# Redesigning a minibinder against a prophage protein

Target, a prophage protein: MKRGIFVDIPNEYSNVLWKVLKSIDIAVFDWRVRNEESYLIARGELDEALFPEEPSVVEGLALKKLVKDNVYYLIFADLKAYPKGEIAIDIETYEEFKESKCEVVVLAVDAQYIQIYAKDQKAIELMYENARNQGFYVEYVTDENDGRTRLSVW

Starting minibinder: MRTYRVRLGPDDRVELFDADGNEIPDPSPYLPNPRLQRLIPILKNAGAQGFPPPRIRVRLPDEQ

Folding the sequences together gives this model.
């Protein structure tokens, strides 16, 4: 069973999170954001934090504009998507993810890769093909190969 | 746990700052921390792109 994808990201300033996510409609969700460390780029330099420093819920359209329309250096990001109107109860494991209302988990780690989990198998395929077609190194994450014990970036 | 900020200075020396922005004179007690060790290659990669040396947040134990 496919759980999601693993994508290597280049060491550069870009809108890389949008490039990886643009094949799915992230605006339909509310997003719980926590445990992140990424920076907007202004005038060729690292500037303020990309995401709020306090744990928060971000509306999907606002998140989309933020990650699409800016240039940033993505180091850590912990984004968990819930249907609008649902209480975004925090989750820490894949088993909790499966039992929750959370639909998508996005983990950016060490400025080196993004690992994404999704319940919708069509969304997994769309993200895989999108990443491959853009030239990213991408793998499926499966029940058999997933070595991750916690859905966190630290 | 407290929030610190870390960057690499000259010759890749670790420079550590507390929440108030004051540099910690001797970062040596913090260097074994896995979170700090994990950030060192990330900071080197950022520097290799010719970026200004950033100060990146890291959460570390309160004292050493």
């Amino acid at each position: 069973m496919k759980r999601g994808i693993f994508v290597d990201i280049p060491n550069e300033y870009s809108n890389v999170l949008w490039k990886v996510l643009k094949s799915i409609d992230i605006a339909v969700f509310d997003w719980r954001v926590r445990n992140e460390e990424s920076y907007l780029i202004a005038r060729g330099e690292l500037d303020e934090a990309l995401f709020p420093e306090e744990p928060s819920v971000v509306e999907g359209l606002a998140l989309k504009k933020l990650v699409k329309d800016n240039v940033y250096y993505l180091i850590f990001a912990d984004l968990k998507a819930y249907p609008k109107g649902e209480i975004a109860i925090d989750i820490e494991t894949y088993e909790e993810f499966k039992e929750s209302k959370c639909e998508v988990v996005v983990l950016a780690v060490d400025a080196q890769y993004i690992q994404i989990y999704a319940k919708d198998q069509k969304a997994i395929e769309l993200m895989y093909e999108n990443a491959r077609n853009q030239g990213f190194y991408v793998e499926y994450v499966t029940d058999e190969n997933d070595g991750r014990t916690r859905l966190s970036v630290w | 746990m407290r929030t610190y900020r870390v960057r690499l200075g000259p010759d890749d020396r670790v420079e550590l700052f507390d929440a108030d922005g004051n540099e910690i004179p001797d970062p040596s007690p913090y260097l074994p921390n896995p979170r700090l060790q994990r950030l060192i290659p990330i900071l080197k990669n950022a520097g290799a792109q010719g970026f200004p040396p950033p100060r990146i947040r890291v959460r570390l134990p309160d004292e050493q």

Every structure and binding effect described here is computed rather than measured.

## 1. R5F, F51I and R57Y

Binder R5 and R57 lie on strands and F51 in a loop. Their contacts are unknown because the starting design cannot be placed reliably on the target. If these replacements are tested, they should come out behind the start. The placement stays uncertain, leaving no contacts to explain why.

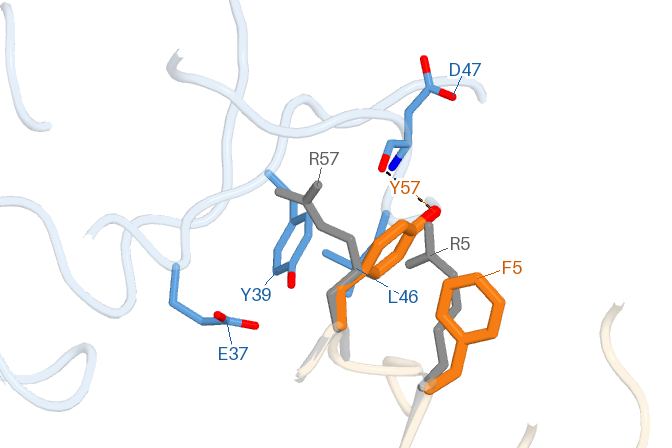
R57Y and R5F near target E37, Y39, L46 and D47, with old side chains gray, new ones orange and target residues blue. Throughout, dashed lines are the polar contacts of just the one model drawn; only those that persist from model to model count as bonds in the text.

## 2. L39V, Q49R and F51M

Binder L39 and Q49 belong to the second helix and, like F51, have no known partners. Modeling suggests that, with these replacements, the binder loses affinity. No trustworthy binding mode emerges to show the cause.

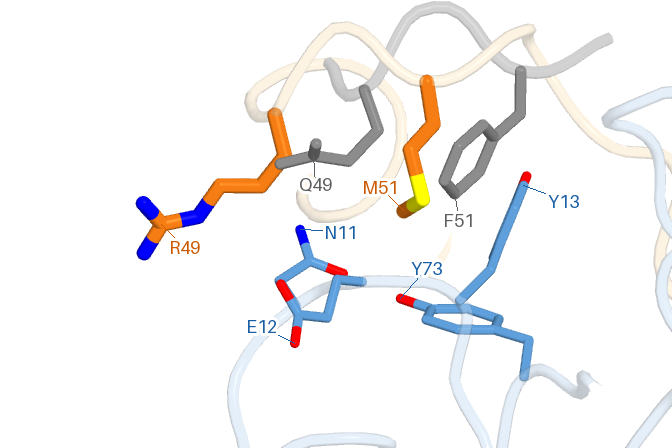
F51M and Q49R near target N11, E12, Y13 and Y73.

## 3. R35Y, F51V and I56H

This design alters the binder's second helix, loop and third strand, again without known contacts. When you put these replacements in, predicted affinity falls. The complex remains too uncertain to interpret.

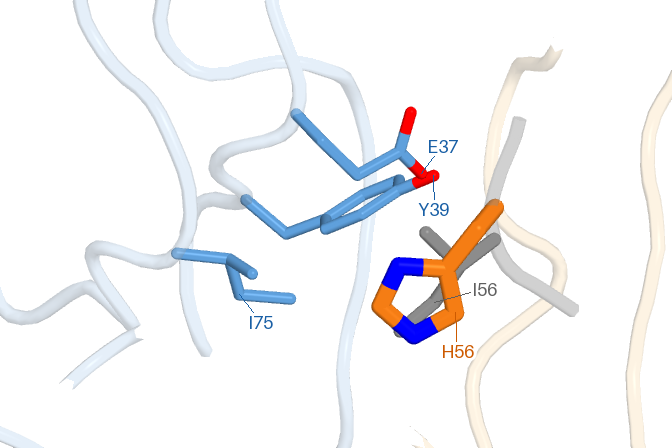
I56H near target E37, Y39 and I75.

## 4. R38G, F51L and R57A

Two binder arginines with unknown partners lose their charge, and the loop phenylalanine becomes leucine. Once these replacements are introduced, the design is predicted to be a weaker binder. Glycine may destabilize the second helix, but there is no reliable structure to check.

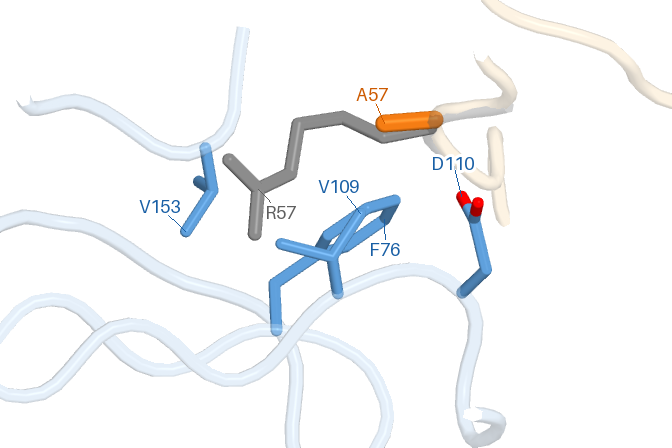
R57A, with target F76, V109, D110 and V153 drawn.

## 5. P41A, N45Q and F51L

Here F51L accompanies two replacements in the binder's second helix, whose contacts are still undefined. Assuming the binder acquires all three, the complex is expected to be less stable. The model again fails to settle on an arrangement.

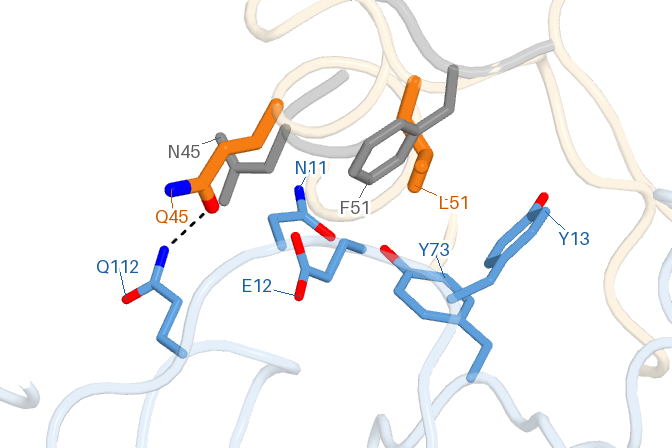
F51L and N45Q near target N11, E12, Y13, Y73 and Q112.

## 6. N45R, F51L and P54G

Binder N45, in the second helix, and loop residues F51 and P54 have no established partners. Introduced together, these replacements are a predicted improvement for binding, and this becomes the best design so far.

An interface now appears. Binder R45 hydrogen-bonds to the backbone of target D110 and rests against target Q112. Binder L51 nestles against target N11, Y13 and Y73, while binder G54 grazes target L46. F51L also appeared in two losing designs, so the arginine's reach or the glycine's flexibility probably contributes.

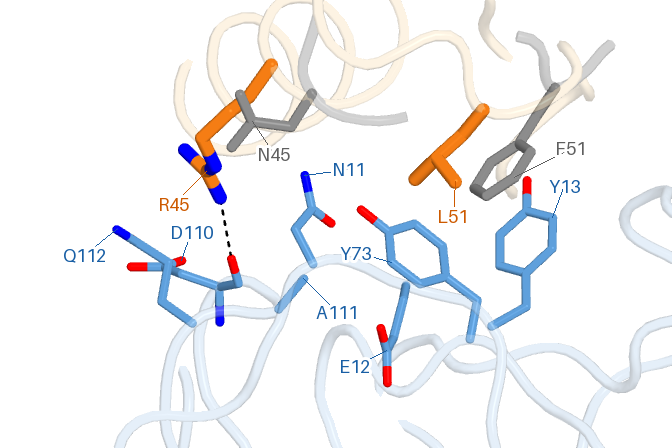
N45R and F51L near target N11, Y13, Y73, D110 and Q112.

## 7. P52L and R57L

Binder P52 lies against target Y13 and G44, with a backbone hydrogen bond to Y13. Binder R57 forms salt bridges with target E37 and E53 and hydrogen bonds with target E37 and Y39. If this pair is tested, it should come out about level with the best design so far, which is retained.

Binder L52 keeps only the backbone bond. Binder L57 keeps a backbone bond to target Y39 and leans on that residue, while binder R59 gains a salt bridge with target E36. The salt bridges at position 57 therefore seem replaceable.

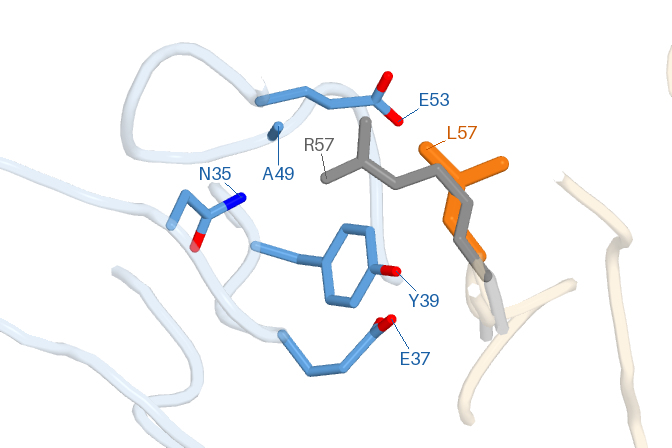
R57L near target E37, Y39 and E53.

## 8. R38E and P52R

Binder R38 lies against target F76 and W154, pairs with target D110 and hydrogen-bonds to the backbone of target V153. Binder P52 touches target Y13 and G44. Modeling suggests that these replacements cost the binder affinity, and its placement becomes uncertain. A glutamate facing the target's aspartate plausibly turns attraction into repulsion, although P52R may share the blame.

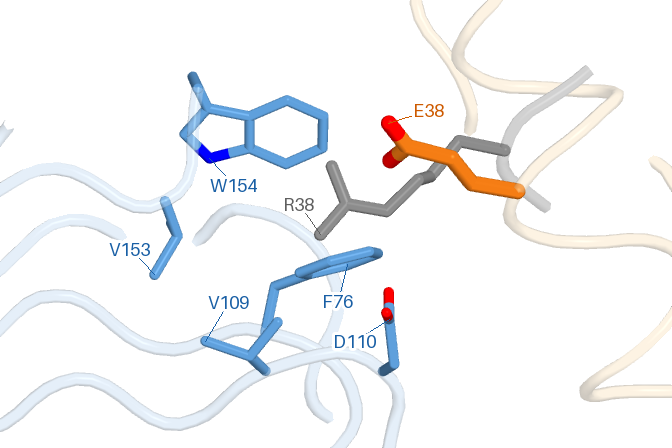
R38E near target F76, D110, V153 and W154.

## 9. L51W and R57F

Binder L51 touches target N11, Y13 and Y73, and binder R57 engages target E37, Y39 and E53. When you put these aromatic residues in, predicted affinity falls sharply, and no dependable complex remains. Tryptophan may be too bulky for the leucine's site, though its effect is not isolated.

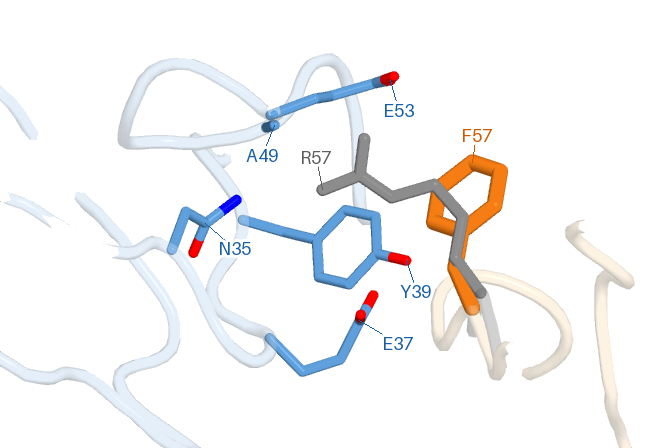
R57F near target E37, Y39 and E53.

## 10. R35K, G54A and R55W

Binder R35 rests on target W154. In the binder's loop, G54 brushes target L46, and R55 brushes target Y39 and L46. Once these replacements are introduced, the design is predicted to be a much weaker binder, with no clear placement. Lysine lacks arginine's flat end group, which suits aromatic rings, and the loop may tolerate added bulk poorly.

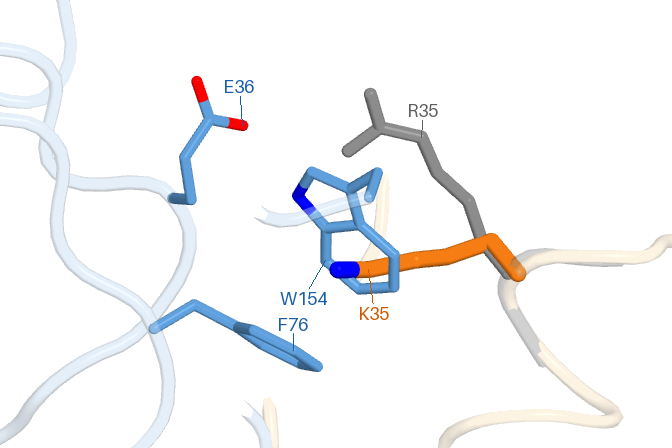
R35K near target E36, F76 and W154.

## 11. R5I, R35V and R45L

Binder R5 skims target Y39, binder R35 meets target W154, and binder R45 engages target D110 and Q112. Assuming the binder acquires these replacements, the complex is expected to be far less stable. Its geometry becomes uncertain. Losing three positive charges probably suits this acidic surface poorly, and leucine's side chain cannot donate a hydrogen bond.

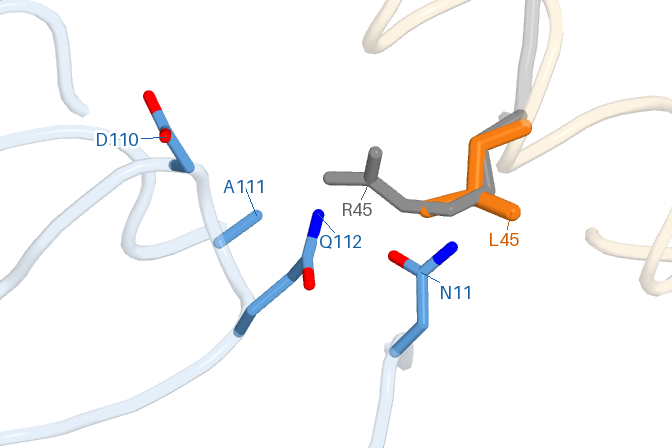
R45L near target N11, D110, A111 and Q112.

## 12. P53T and R57P

Binder P53 has no lasting target contact, while binder R57 still bonds with target E37, Y39 and E53. Introduced together, these replacements are a predicted gain for binding and give the new best design so far.

Binder T53 touches target L46, and their backbones hydrogen-bond, perhaps helped by the amide hydrogen that proline lacks. Binder P57 keeps the backbone bond to target Y39 and fits against target Y39 and E48. Binder R5 and R35 gain salt bridges with target E48 and E37, respectively, which may offset those lost.

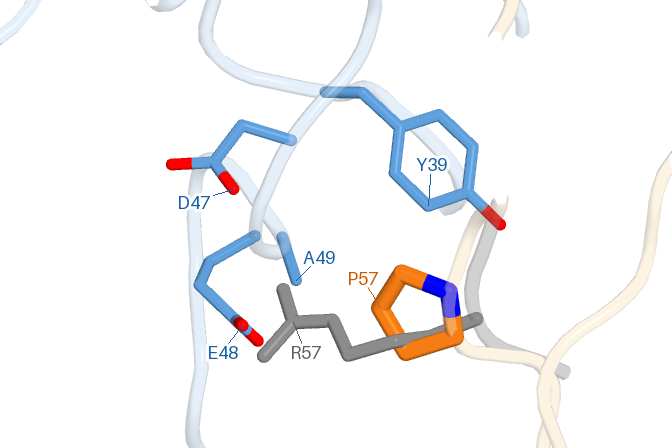
R57P near target Y39, D47, E48 and A49.

## 13. P41A, I42V and R55K

Binder P41 makes no steady contact, binder I42 sits against target Y73, I75, F76 and D110, and binder R55 grazes target L46. If these replacements are tested, they should come out ahead of the best design so far, so they are carried forward.

Binder V42 keeps those partners except F76, while binder A41 and K55 have no persistent ones. Binder R35 switches from target E37 to E36, and binder R59 pairs with target E54. Removing a helix proline may help, but no single replacement can be credited.

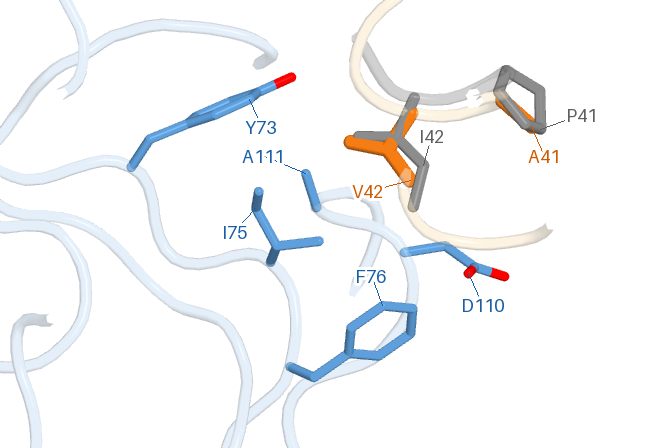
I42V and P41A near target Y73, I75, F76 and D110.

## 14. T3N and R45I

Binder T3, on the first strand, lightly touches target E53. Binder R45 hydrogen-bonds to the backbones of target D110 and A111 and lies against target Q112. Modeling suggests that, with this pair, the binder loses affinity.

Binder N3 has no steady partner, binder I45 only brushes target N11, and the salt bridges to target E36 and E54 disappear. As with leucine earlier, a nonpolar side chain seems a poor substitute for the arginine.

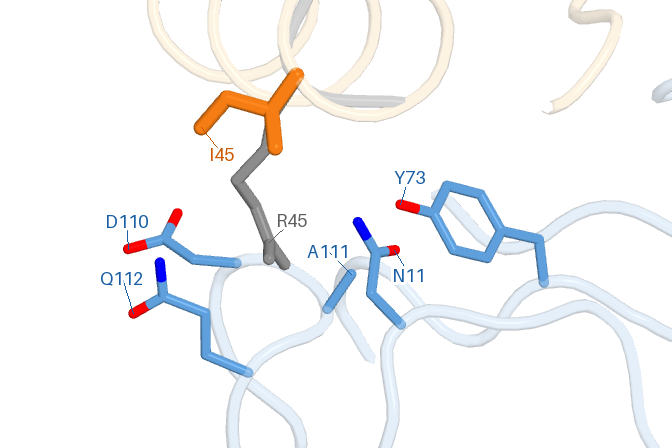
R45I near target N11, D110, A111 and Q112.

## 15. R35Y, L51F and G54Y

Binder R35 contacts target E36 and W154, binder L51 meets target N11 and Y13, and binder G54 skims target E45. When you put these replacements in, predicted affinity falls steeply and the binding mode becomes unreliable. Tyrosine cannot form the arginine's salt bridge, and the rings may crowd the loop.

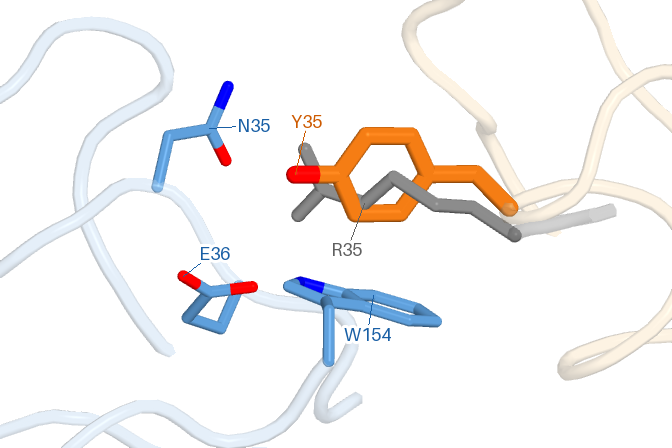
R35Y near target N35, E36 and W154.

## 16. T53P and P57R

These replacements restore the starting residues where binder T53 touches target L46 and binder P57 holds target Y39. Once they are introduced, the design is predicted to be a far weaker binder.

Binder R57 regains salt bridges with target E37 and E53, but binder P53 and I56 lose touch with target L46, and binder R35 releases target E36. A close fit along the target's Y39 and L46 apparently matters more than the recovered charge pairs.

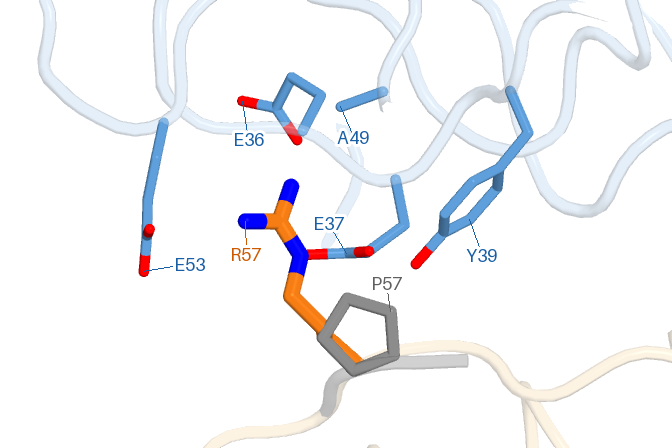
P57R near target E36, E37, Y39 and E53.

## 17. V6L and P32R

Neither binder V6, on the first strand, nor P32, in the first helix, steadily touches the target. Assuming the binder acquires these replacements, the complex is expected to be more stable, and both are kept.

The new residues also lack steady contacts. Binder L39 gains contact with target E37, while binder T53 loses its packing against target L46. These shifts do not explain the gain, which may reflect the binder's own fold or added positive charge.

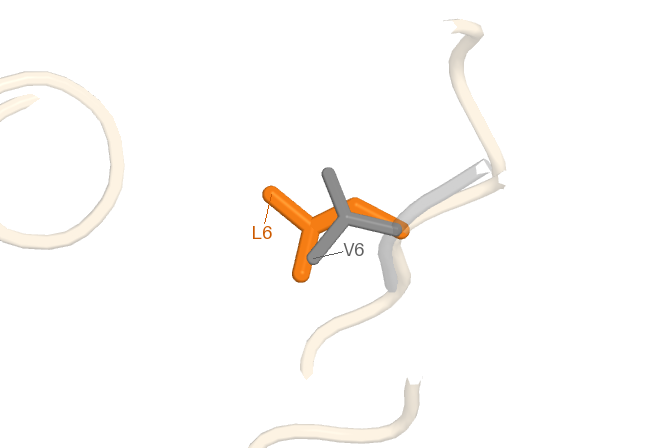
V6L, with no target residue close enough to draw.

## What this target wants

Design 17 is the best overall, with a confidently modeled interface and far better predicted binding than the start.

Final minibinder: MRTYRLRLGPDDRVELFDADGNEIPDPSPYLRNPRLQRLIAVLKRAGAQGLPTGKIPVRLPDEQ

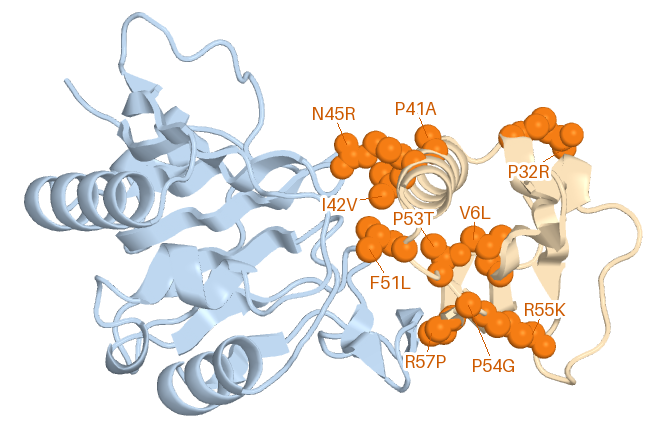
The final complex, with the target pale blue, the binder pale orange and side chains that differ from the start as orange spheres.

Most replacements came in groups, so individual preferences are inferences. Along the binder's second helix, the predictions favor arginine at 35 and 38, combining salt bridges to target E36 and D110 with packing against target W154. They also favor arginine at 45, beside target Q112. Aliphatic binder residues L39, V42 and A46 cover the target's Y73 and I75.

In the binder's loop, they favor L51 against target N11, E12 and Y13, a backbone bond from P52 to target Y13, threonine at 53 and glycine at 54. Binder I56 and P57 supply a nonpolar fit against target Y39, L46 and E48, while binder R5 and R59 pair with target E48 and E54.

The predictions argue against an acidic residue at binder position 38, nonpolar side chains at 35 or 45, bulky aromatics at 51 or 54, and restoring P53 together with R57.